Biochemist: How does an antibody grip a surface that is mostly grease? Here two helices present A17, L21, V22, F75, F79, L82 and L86, and a loop adds L25, P26 and V27. Few side chains offer hydrogen bonds; T71, T72, R76, N83 and N56 are the main polar ones. A binder must cover nonpolar surface without burying polar groups that find no partner. The target is the allosteric (dimerisation) domain of 2-isopropylmalate synthase LeuA from Pseudomonas, an enzyme of leucine biosynthesis.
Target sequence: MHVDGETQHWRGKGKGALEALVAGLPVAVEIMDYNEHAIGSGTTAKAAAYIELRVNGDRAVHGVGIDETITTASFRALFSALNRSLSQAQAKAA
Starting antibody, HC variable domain then LC variable domain: VH: QVQLQQPGADLVRPGVSVKLSCKASGYDFGLHFMNWVKQRPGQGLEWIGMILPLIDWKRLSQKFKDKATLTVDKSSSTAYMQLSSPTSEDSAVYYCARPAPGGPALAYWGQGTLVTVSA VL: DIVLTQSPASLTVSLGQRATISCRASKSSIGSKDNYFEWYQQKPGQPPKLLIYRVSNLASGIPARFSGSGSRTDFTLTINPVEADDVATYYCQQLDFSSFTFGGGTKLEIK

Backbone model:
């Protein structure tokens, strides 16, 4: 199972694992944009990942993740955005 | 091949917390949700919650948010579910389960641990 | 929370006949995607076994005599023809990011 719509809306080393994870979520997640870069230099550099996504076609939200590995950084970015989307849905329903 | 190993039984005294284990193998433990499901004898299935081991992201059903705690030990590829303050209502089989690739449907199941809360 | 009501609770059919099991959701939810509806088979002493995912797709190794259909709030599992190995309890599940809900189960017996 794959993210609907946009096969090219994200890039990076975490792409395969992130794609598989998103496909396993029981919500429609559309990744609108994905960016990554290193923070710092040398052996202490960390990866930062930035994701813009929509959940169920709602307003797009952004997420940021930082970790020593890009896979973990991208997962943190994804769930940062998902948490924001869920908070917006709860506030809207209230 | 994906395998989820659970102990067959656990005898528990009322009020004494118990921690159930699920040892995973055959896949990258961090990258897939681990789900927990309760089934009382002769009853249906109840979803307890799920955890994504890589980032320790958790979601629990409302019914279990004050009863169950989900944790993982990534170094041993083991997921845990702790039951707080067990009562006879907690006597059940508890399954761990993992989704199929590419979807949320639970394709891989442990054999379940029968928890019996003695009086 | 979404409630799934399965009917009937118990079903007795003859070998070779068609069995039809219904599952009705209390509401449809955008958060659950209409496509994330599953069926499971469970025999005594065993964990549940995935039969159908995303409404109508057969899981690996499941014979074609099992089929699923439905949309929105009404879903059906069909077993045709019923064989002796099909004696089990069947559960529907709707997946919603806020909750994962199982139906109450339907016990299939052969007379």
């Amino acid at each position: 199972m794959h993210v609907d719509g946009e096969t090219q809306h994200w890039r990076g080393k975490g792409k395969g694992a992130l794609e598989a994870l998103v496909a396993g979520l029981p919500v429609a997640v559309e990744i609108m944009d994905y960016n990554e870069h290193a923070i710092g230099s040398g052996t202490t550099a960390k990866a930062a990942a930035y994701i813009e996504l929509r959940v169920n076609g709602d307003r797009a939200v952004h997420g940021v993740g930082i970790d020593e590995t890009i896979t973990t950084a991208s997962f943190r970015a994804l769930f940062s955005a998902l948490n924001r989307s869920l908070s917006q849905a709860q506030a809207k329903a209230a | 091949q994906v395998q989820l190993q659970q102990p067959g039984a656990d005898l528990v005294r009322p009020g004494v917390s118990v921690k159930l284990s699920c040892k995973a193998s055959g896949y990258d433990f961090g990258l897939h949700f681990m789900n927990w499901v309760k089934q009382r004898p002769g009853q249906g299935l109840e979803w307890i919650g799920m955890i994504l081991p890589l980032i320790d992201w958790k979601r629990l059903s409302q019914k279990f948010k004050d009863k169950a705690t989900l944790t993982v030990d990534k170094s041993s590829s083991t997921a845990y579910m702790q039951l707080s303050s067990p009562t006879s209502e907690d006597s059940a089989v508890y399954y761990c389960a993992r989704p199929a690739p590419g979807g949320p449907a639970l394709a891989y199941w442990g054999q379940g641990t029968l928890v019996t809360v003695s009086a | 929370d979404i409630v799934l009501t399965q009917s009937p609770a118990s079903l007795t059919v003859s070998l070779g006949q068609r069995a039809t099991i219904s599952c009705r959701a209390s509401k449809s939810s955008i958060g659950s995607k209409d496509n994330y509806f599953e069926w499971y088979q469970q025999k005594p002493g065993q964990p549940p076994k995935l039969l159908i995912y995303r409404v109508s797709n057969l899981a690996s190794g499941i014979p074609a005599r099992f089929s699923g259909s439905g949309s929105r709030t009404d879903f059906t599992l069909t077993i045709n023809p019923v064989e002796a190995d099909d004696v089990a309890t069947y559960y529907c599940q709707q997946l919603d990011f806020s909750s994962f809900t199982f139906g109450g189960g339907t016990k299939l017996e052969i007379k």

Structural biologist: Residues are numbered sequentially along each chain as shown. One caution: every structure and outcome here is computed by a prediction model, and nobody has measured binding. In the starting model, HC F33, L52, L54, I55 and W57 cover the helices, while HC P104 and LC Y36, F97 and F100 gather around P26.

Biochemist: Trial 1 changes one residue in CDR-H1 of the starting design: HC F33D. How does it fare?

Structural biologist: It is predicted to be strongly damaging, so the starting design remains the working design. F33 packs on target L21, L25 and F79. With D33, the model no longer places the antibody with any confidence, so there are no contacts to compare. The likely reason is that a small, negatively charged side chain is a poor substitute for an aromatic ring among greasy neighbours.

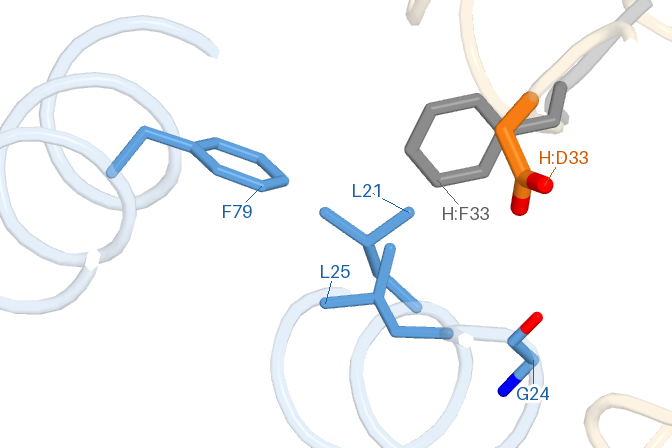
HC F33D, with the old side chain in gray, the new one in orange and target residues L21, G24, L25 and F79 in blue. Each close-up shows one of several predicted models, with close polar atoms joined by dashes; only those that persist from model to model count as bonds in the text.

Biochemist: Trial 2 combines HC L31Y in CDR-H1, HC L54Q in CDR-H2 and LC Y36L in CDR-L1. What does the model make of the set?

Structural biologist: The modelled interface improves, and all three substitutions are carried forward. L31 packs on F75 alone; Y31 reaches T71 as well. L54 packs on T71, T72 and F75, whereas Q54 gives up T71 but gains a hydrogen bond to T72. Position 36 stays on P26 either way. Elsewhere, LC K33 gains hydrogen bonds to the backbone of V22, A23 and L25, and HC L52 loses F75. Better-matched polarity near the threonines may contribute, but the trial can't divide the credit.

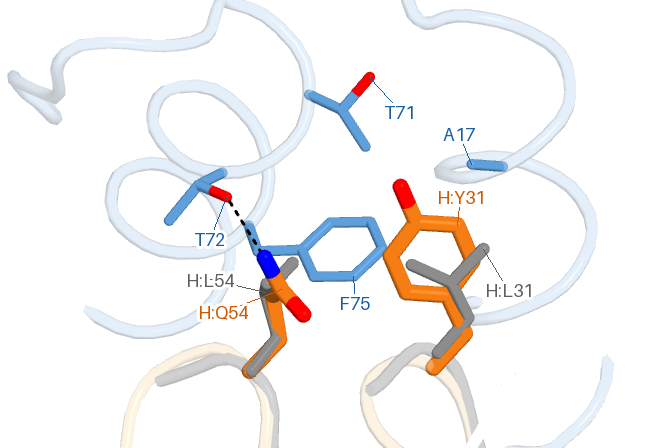
HC L54Q and HC L31Y beside target residues A17, T71, T72 and F75.

Biochemist: Trial 3 turns to CDR-L1, with LC S32D and LC K33Y together. Does the working design gain or lose?

Structural biologist: It loses heavily by the score, and neither substitution is kept. S32 only grazes P26 and N56, and D32 has no lasting contact. K33 matters more on paper: its side chain bonds to the backbone of V22, A23 and L25 and packs on V27 and A28. Y33 keeps only A28. HC P104 picks up L25, which evidently doesn't compensate. Losing lysine's charged, hydrogen-bonding end is a plausible cause, though D32 may share the blame.

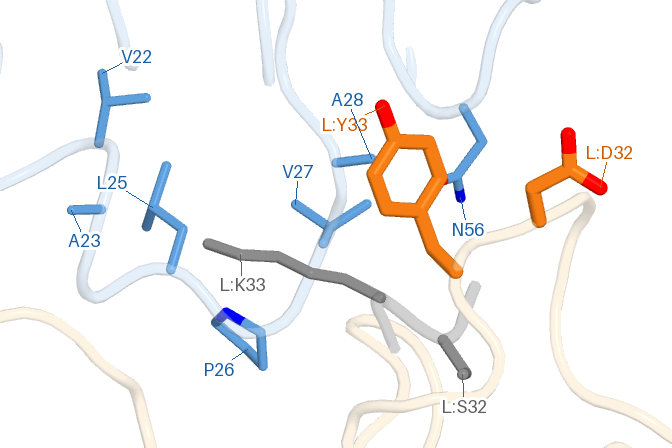
LC K33Y and LC S32D near target residues V22, A23, L25, P26, V27, A28 and N56.

Biochemist: Trial 4 pairs HC Y31R in CDR-H1 with HC R59I in CDR-H2. What is the prediction?

Structural biologist: The pair is far inferior by the score, so Y31 and R59 stay. Y31 packs on T71 and F75; R31 holds only F75. R59 brushes L86 and Q90, and I59 touches nothing steadily. LC K33 also loses its bond to the V22 backbone. A positive charge probably suits this largely nonpolar patch less well than tyrosine's ring, but the two changes aren't separated.

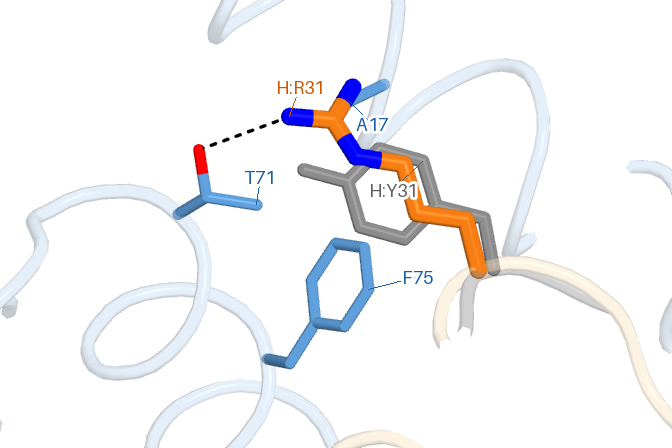
HC Y31R facing target residues A17, T71 and F75.

Biochemist: Trial 5 is a single substitution in CDR-L1, LC S32T. What changes?

Structural biologist: Almost nothing: it is predicted to be tolerated, with no real gain, and the working design keeps S32. Serine skims P26 and N56, while threonine skims those two plus V27 and A28. Both are small and polar, which probably explains why the swap is neutral.

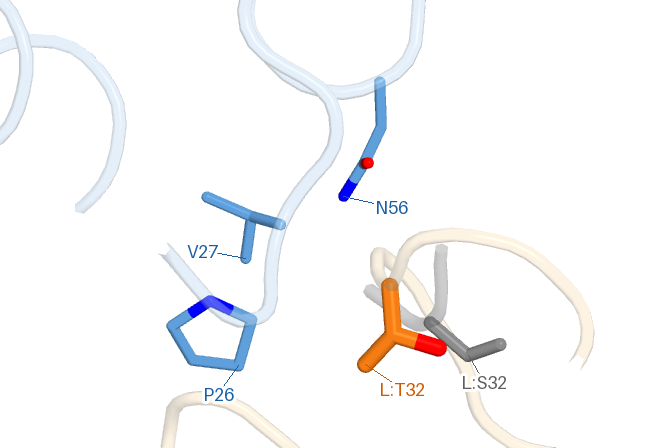
LC S32T near target residues P26, V27 and N56.

Biochemist: Trial 6 puts leucine at two heavy-chain positions, HC Y31L and HC Q54L, and adds LC F100Y in CDR-L3. What is the verdict?

Structural biologist: The modelled interface deteriorates, and none of the three is adopted. L31 drops T71 and keeps F75. L54 still packs on T72 and F75 but can't form Q54's hydrogen bond to T72. F100 packs on P26; Y100 has no steady contact, although LC L95 now reaches that proline. Lost polar pairing at T72 may be part of the cost, but three changes are mixed here.

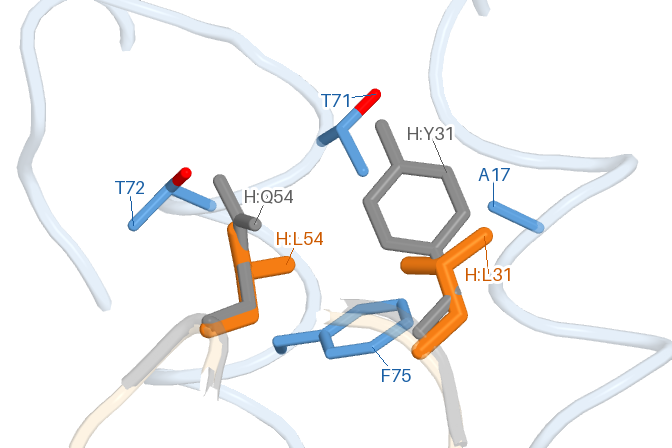
HC Q54L and HC Y31L beside target residues A17, T71, T72 and F75.

Biochemist: Trial 7 makes LC K33E in CDR-L1 and LC F97M in CDR-L3. How does that pair score?

Structural biologist: It is inferior, so K33 and F97 remain. E33 loses every steady contact K33 had, including the bonds to the backbone of V22, A23 and L25. M97 keeps F97's packing on P26, V27 and L86 and even adds a backbone-to-backbone hydrogen bond with P26. The contacts therefore point towards E33, whose charge is opposite to lysine's, but that remains an inference from a paired trial.

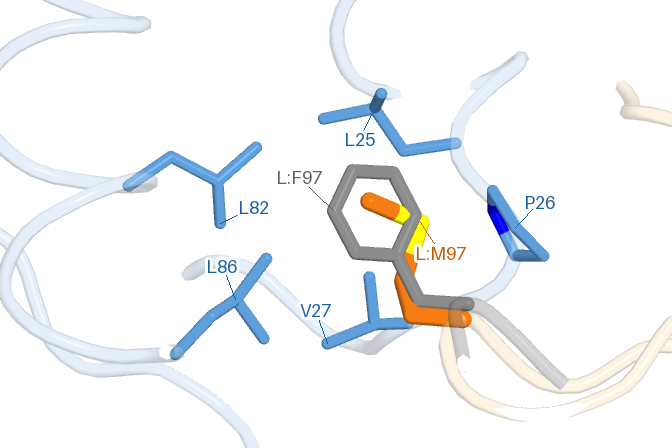
LC F97M with target residues L25, P26, V27, L82 and L86.

Biochemist: Trial 8 makes HC G102L and HC P104S in CDR-H3, plus LC F100K in CDR-L3. Is the trio expected to help or hurt?

Structural biologist: It is expected to hurt, and the working design is unchanged. G102 barely meets A23 and G24; L102 packs on A20 instead. P104 and F100 both pack on P26, but S104 merely grazes G24 and K100 holds nothing. HC F33 also loses L25, and LC K33 loses the V22 backbone. Replacing two nonpolar side chains at P26 with polar ones probably weakens the modelled grip there, though L102 could contribute too.

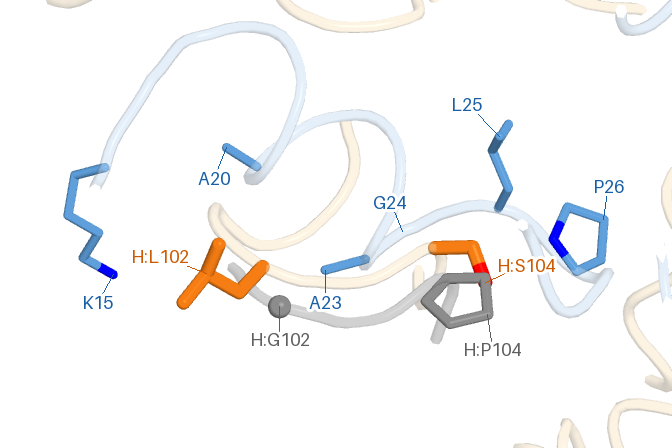
HC G102L and HC P104S near target residues K15, A20, A23, G24, L25 and P26.

Biochemist: Trial 9 couples HC Y31T in CDR-H1 with HC P104Y in CDR-H3. Where does it land?

Structural biologist: Far below the working design by the score, so both residues stay as they were. T31 keeps F75 but loses T71. Y104 holds P26 and adds G24, and HC R59 gains L86. The loss of Y31's aromatic bulk may matter, yet these contacts don't account for so large a predicted drop.

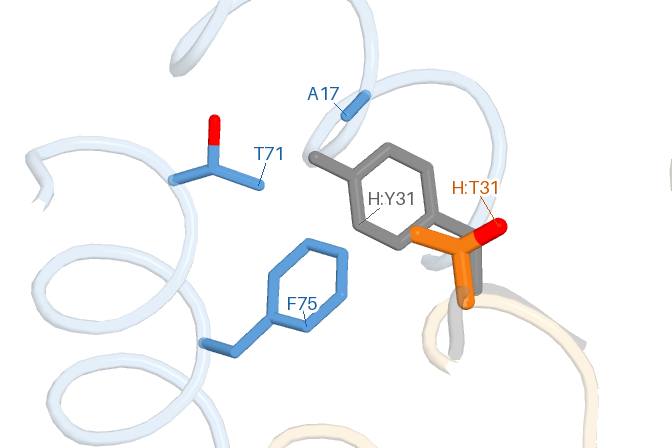
HC Y31T beside target residues A17, T71 and F75.

Biochemist: Trial 10 tests HC P104I in CDR-H3 alone. What happens?

Structural biologist: The substitution is predicted to be damaging, and P104 is retained. Both residues pack on P26, so the direct contact survives. The one listed loss is indirect: HC F33 no longer packs on L25. That doesn't fully explain the result.

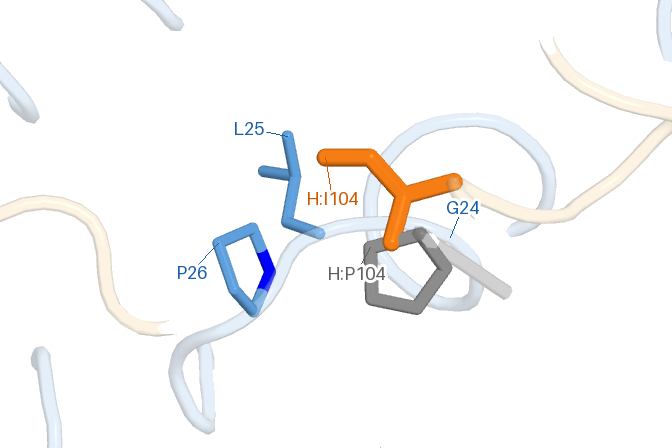
HC P104I near target residues G24, L25 and P26.

Biochemist: Trial 11 is also a single change, LC F97G in CDR-L3. How does the model respond?

Structural biologist: The substitution is predicted to be advantageous, and G97 joins the working design. F97 packs on P26, V27 and L86. G97 has no side chain to do so, but its backbone bonds with the P26 backbone and with N56. The whole pose shifts: HC F33 gains G24, W47 gains P26 and M50 gains L25, while HC P104 leaves P26 and LC K33 loses the V22 and A23 backbones. Glycine's small size may permit this rearrangement, but the contact changes cut both ways.

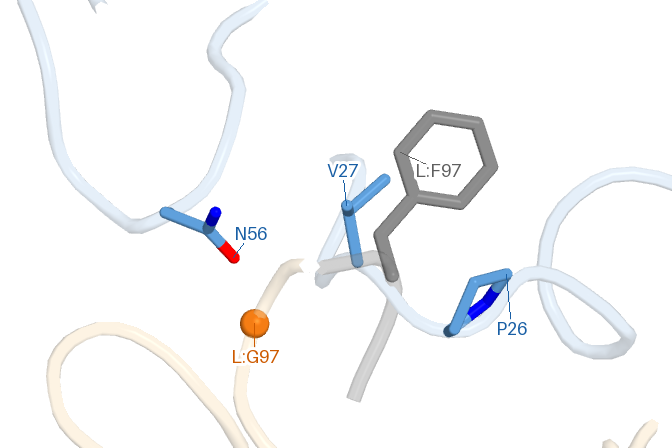
LC F97G, with the old binder laid onto the new pose, near target residues P26, V27 and N56.

Biochemist: Trial 12 returns to CDR-H3 with HC G102R. What is its effect?

Structural biologist: It is predicted to be severely damaging, and G102 stays. In the shifted pose, G102 shares a backbone-to-backbone hydrogen bond with A20. R102 loses it and only skims G16, E19, A20 and A23. HC W47 also loses P26, as does the backbone of LC S98. A large, charged side chain probably fits poorly where glycine sat close to small residues.

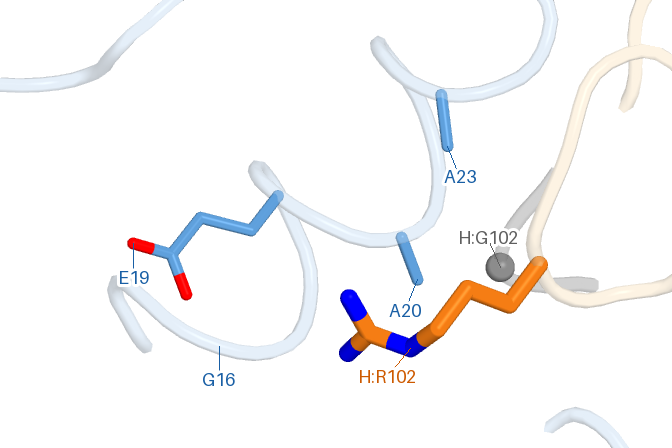
HC G102R near target residues G16, E19, A20 and A23.

Biochemist: Trial 13 pairs LC S32G in CDR-L1 with LC S98F in CDR-L3. What does the model predict?

Structural biologist: The modelled interface improves, and both substitutions are carried forward. S32 makes no steady contact, and G32 only brushes P26, V27 and N56. S98 has a backbone bond with P26; F98 instead packs on P26, V27, L82 and L86. The pose shifts again. The LC G31 backbone now bonds to N56 and K33 regains the A23 and L25 backbones, while HC F33, W47 and M50 lose G24, P26 and L25 respectively. F98's broad nonpolar cover is a reasonable explanation, but G32 arrives with it.

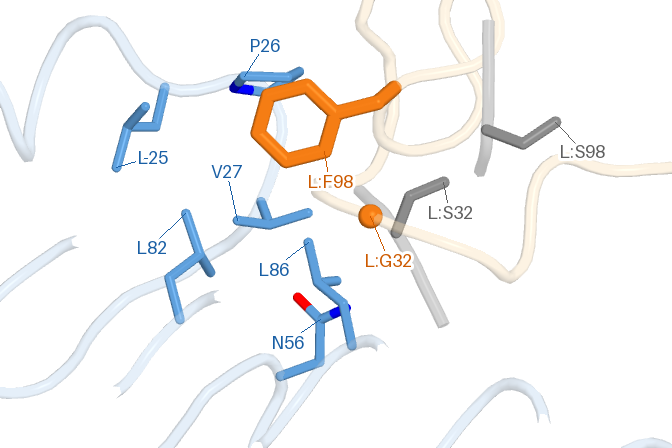
LC S98F and LC S32G, with the old binder laid onto the new pose, near target residues L25, P26, V27, N56, L82 and L86.

Biochemist: Trial 14 changes that CDR-L3 position by itself, LC F98L. How does leucine compare?

Structural biologist: It is far inferior by the score, so F98 stays. L98 keeps P26 and L86 but loses V27 and L82. HC W57 also releases L82, and the backbone bond between LC K33 and P26 disappears. New contacts from LC I30 to N56 and L95 to P26 don't offset this. Leucine is smaller and lacks an aromatic ring, which probably limits its cover.

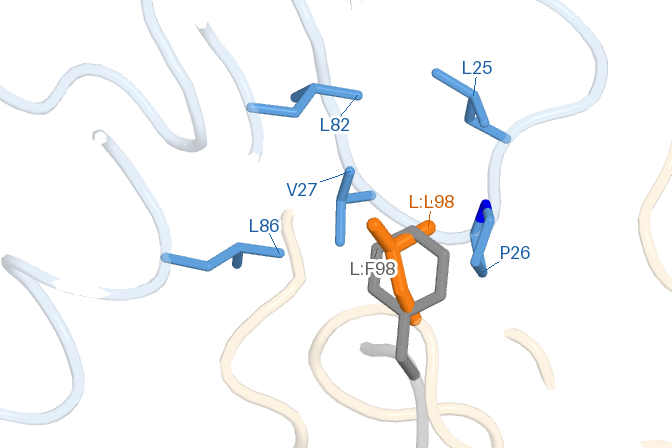
LC F98L with target residues L25, P26, V27, L82 and L86.

Biochemist: Trial 15 joins HC G102M in CDR-H3 to LC G32F in CDR-L1. Does it beat the working design?

Structural biologist: No, the pair is predicted to be damaging, and both glycines remain. G102 grazes A23 and G24, while M102 packs on A20 and A23. G32 grazes P26, V27 and N56, while F32 packs on N56 and G57. Yet two backbone hydrogen bonds vanish, from LC G31 to N56 and from LC K33 to P26. Perhaps the added bulk disturbs the loop, but the trial doesn't show which residue is responsible.

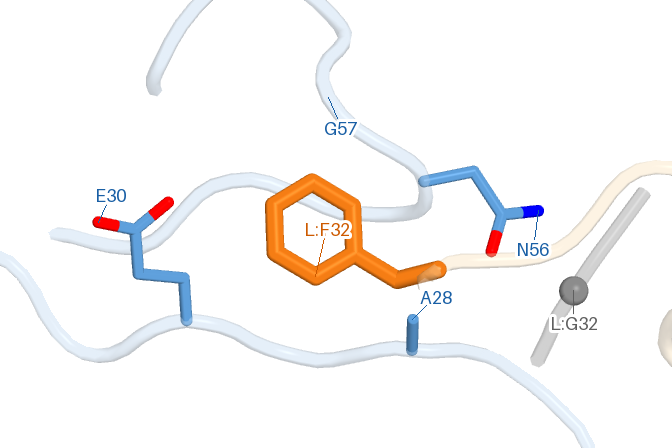
LC G32F, with the old binder laid onto the new pose, near target residues A28, E30, N56 and G57.

Biochemist: Trial 16 combines HC I55V in CDR-H2, LC L36W in CDR-L1 and LC F100W in CDR-L3. What is the outcome?

Structural biologist: The modelled interface deteriorates sharply, and nothing is carried forward. I55 packs on F75, R76 and F79; the smaller V55 loses F75. Both tryptophans still pack on P26, as L36 and F100 do, and F98 gains L25. However, HC Q54 stops packing on T72, and the backbone bonds from LC G31 to N56 and K33 to P26 are lost. Changes in side-chain size may upset the fit, but no single substitution can be blamed.

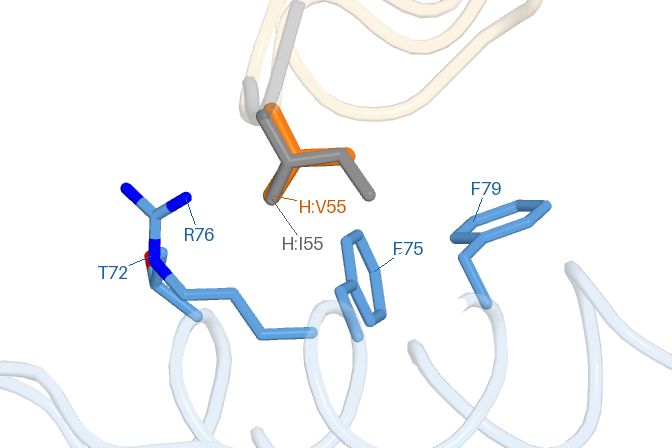
HC I55V near target residues T72, F75, R76 and F79.

Biochemist: Trial 17 makes HC Y31E in CDR-H1, with LC I30T and LC G31Y in CDR-L1. How does it compare?

Structural biologist: It is inferior by the score, and the working design stands. HC Y31 packs on A17, T71 and F75; E31 keeps only F75, perhaps because a charged side chain suits this patch poorly. LC I30 has no steady contact, but the T30 backbone bonds to N56, taking over what the G31 backbone did. LC Y31 packs on V27 and forms a backbone bond with A28, while K33 loses its backbone bond with P26. The mixture leaves the cause open.

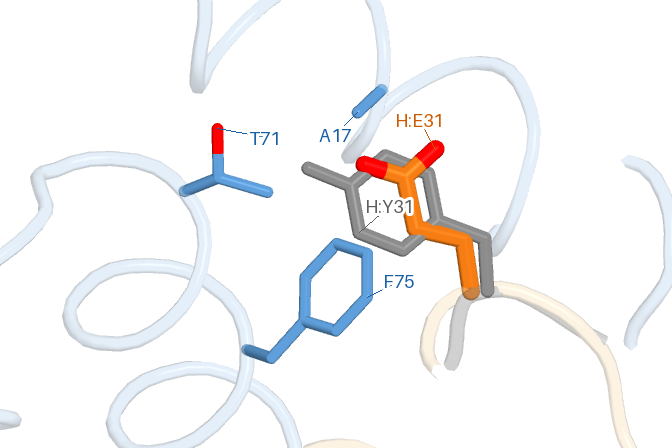
HC Y31E facing target residues A17, T71 and F75.

Biochemist: Which design comes out on top, then?

Structural biologist: The one from trial 13, predicted to be far superior to the start. It carries HC L31Y and L54Q, and LC S32G, Y36L, F97G and S98F.
Best design, HC then LC: VH: QVQLQQPGADLVRPGVSVKLSCKASGYDFGYHFMNWVKQRPGQGLEWIGMILPQIDWKRLSQKFKDKATLTVDKSSSTAYMQLSSPTSEDSAVYYCARPAPGGPALAYWGQGTLVTVSA VL: DIVLTQSPASLTVSLGQRATISCRASKSSIGGKDNLFEWYQQKPGQPPKLLIYRVSNLASGIPARFSGSGSRTDFTLTINPVEADDVATYYCQQLDGFSFTFGGGTKLEIK

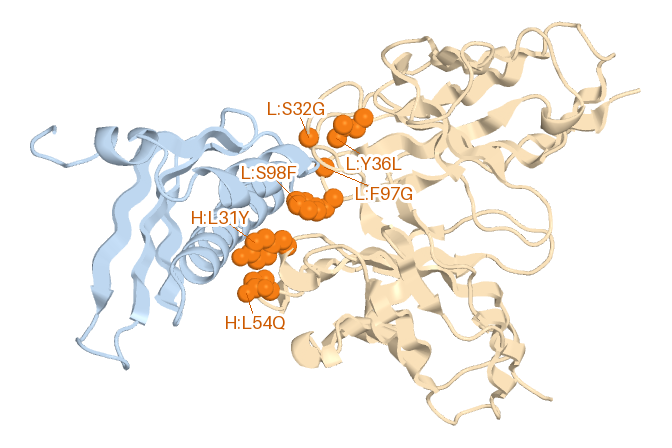
The whole final complex, with the target in pale blue, the binder in pale orange and the side chains that differ from the start as orange spheres.

Biochemist: What does this target want from a binder?

Structural biologist: On the helices, the predictions favor an aromatic residue at HC 33; aspartate there, tested alone, is strongly damaging. They favor tyrosine at HC 31, where leucine, arginine, threonine and glutamate all appear in inferior trials, though never alone. Glutamine at HC 54 pairs with T72, while L52, I55 and W57 supply nonpolar cover, W57 also bonding to N83.

Biochemist: And around the P26 loop?

Structural biologist: There they favor phenylalanine at LC 98, since leucine alone costs a great deal, and glycine at LC 97, which helps alone. Lysine at LC 33 reaches the target's backbone; tyrosine and glutamate lose those bonds in poorly scoring pairs. Proline suits HC 104, where isoleucine alone is inferior. Leucine at LC 36 and phenylalanine at LC 100 look suitable, but their alternatives were tested only in mixed sets.

Biochemist: What should a designer avoid?

Structural biologist: Above all, charge in the greasy patches and bulk at HC 102, where arginine alone is severely damaging and leucine and methionine appear only in inferior combinations. LC 32 seems best kept small: threonine is neutral and glycine belongs to an improving pair, while aspartate and phenylalanine occur in losing ones. Finally, adding a contact isn't enough. Several inferior trials gain packing yet lose backbone hydrogen bonds elsewhere, so the predictions favor judging the whole interface.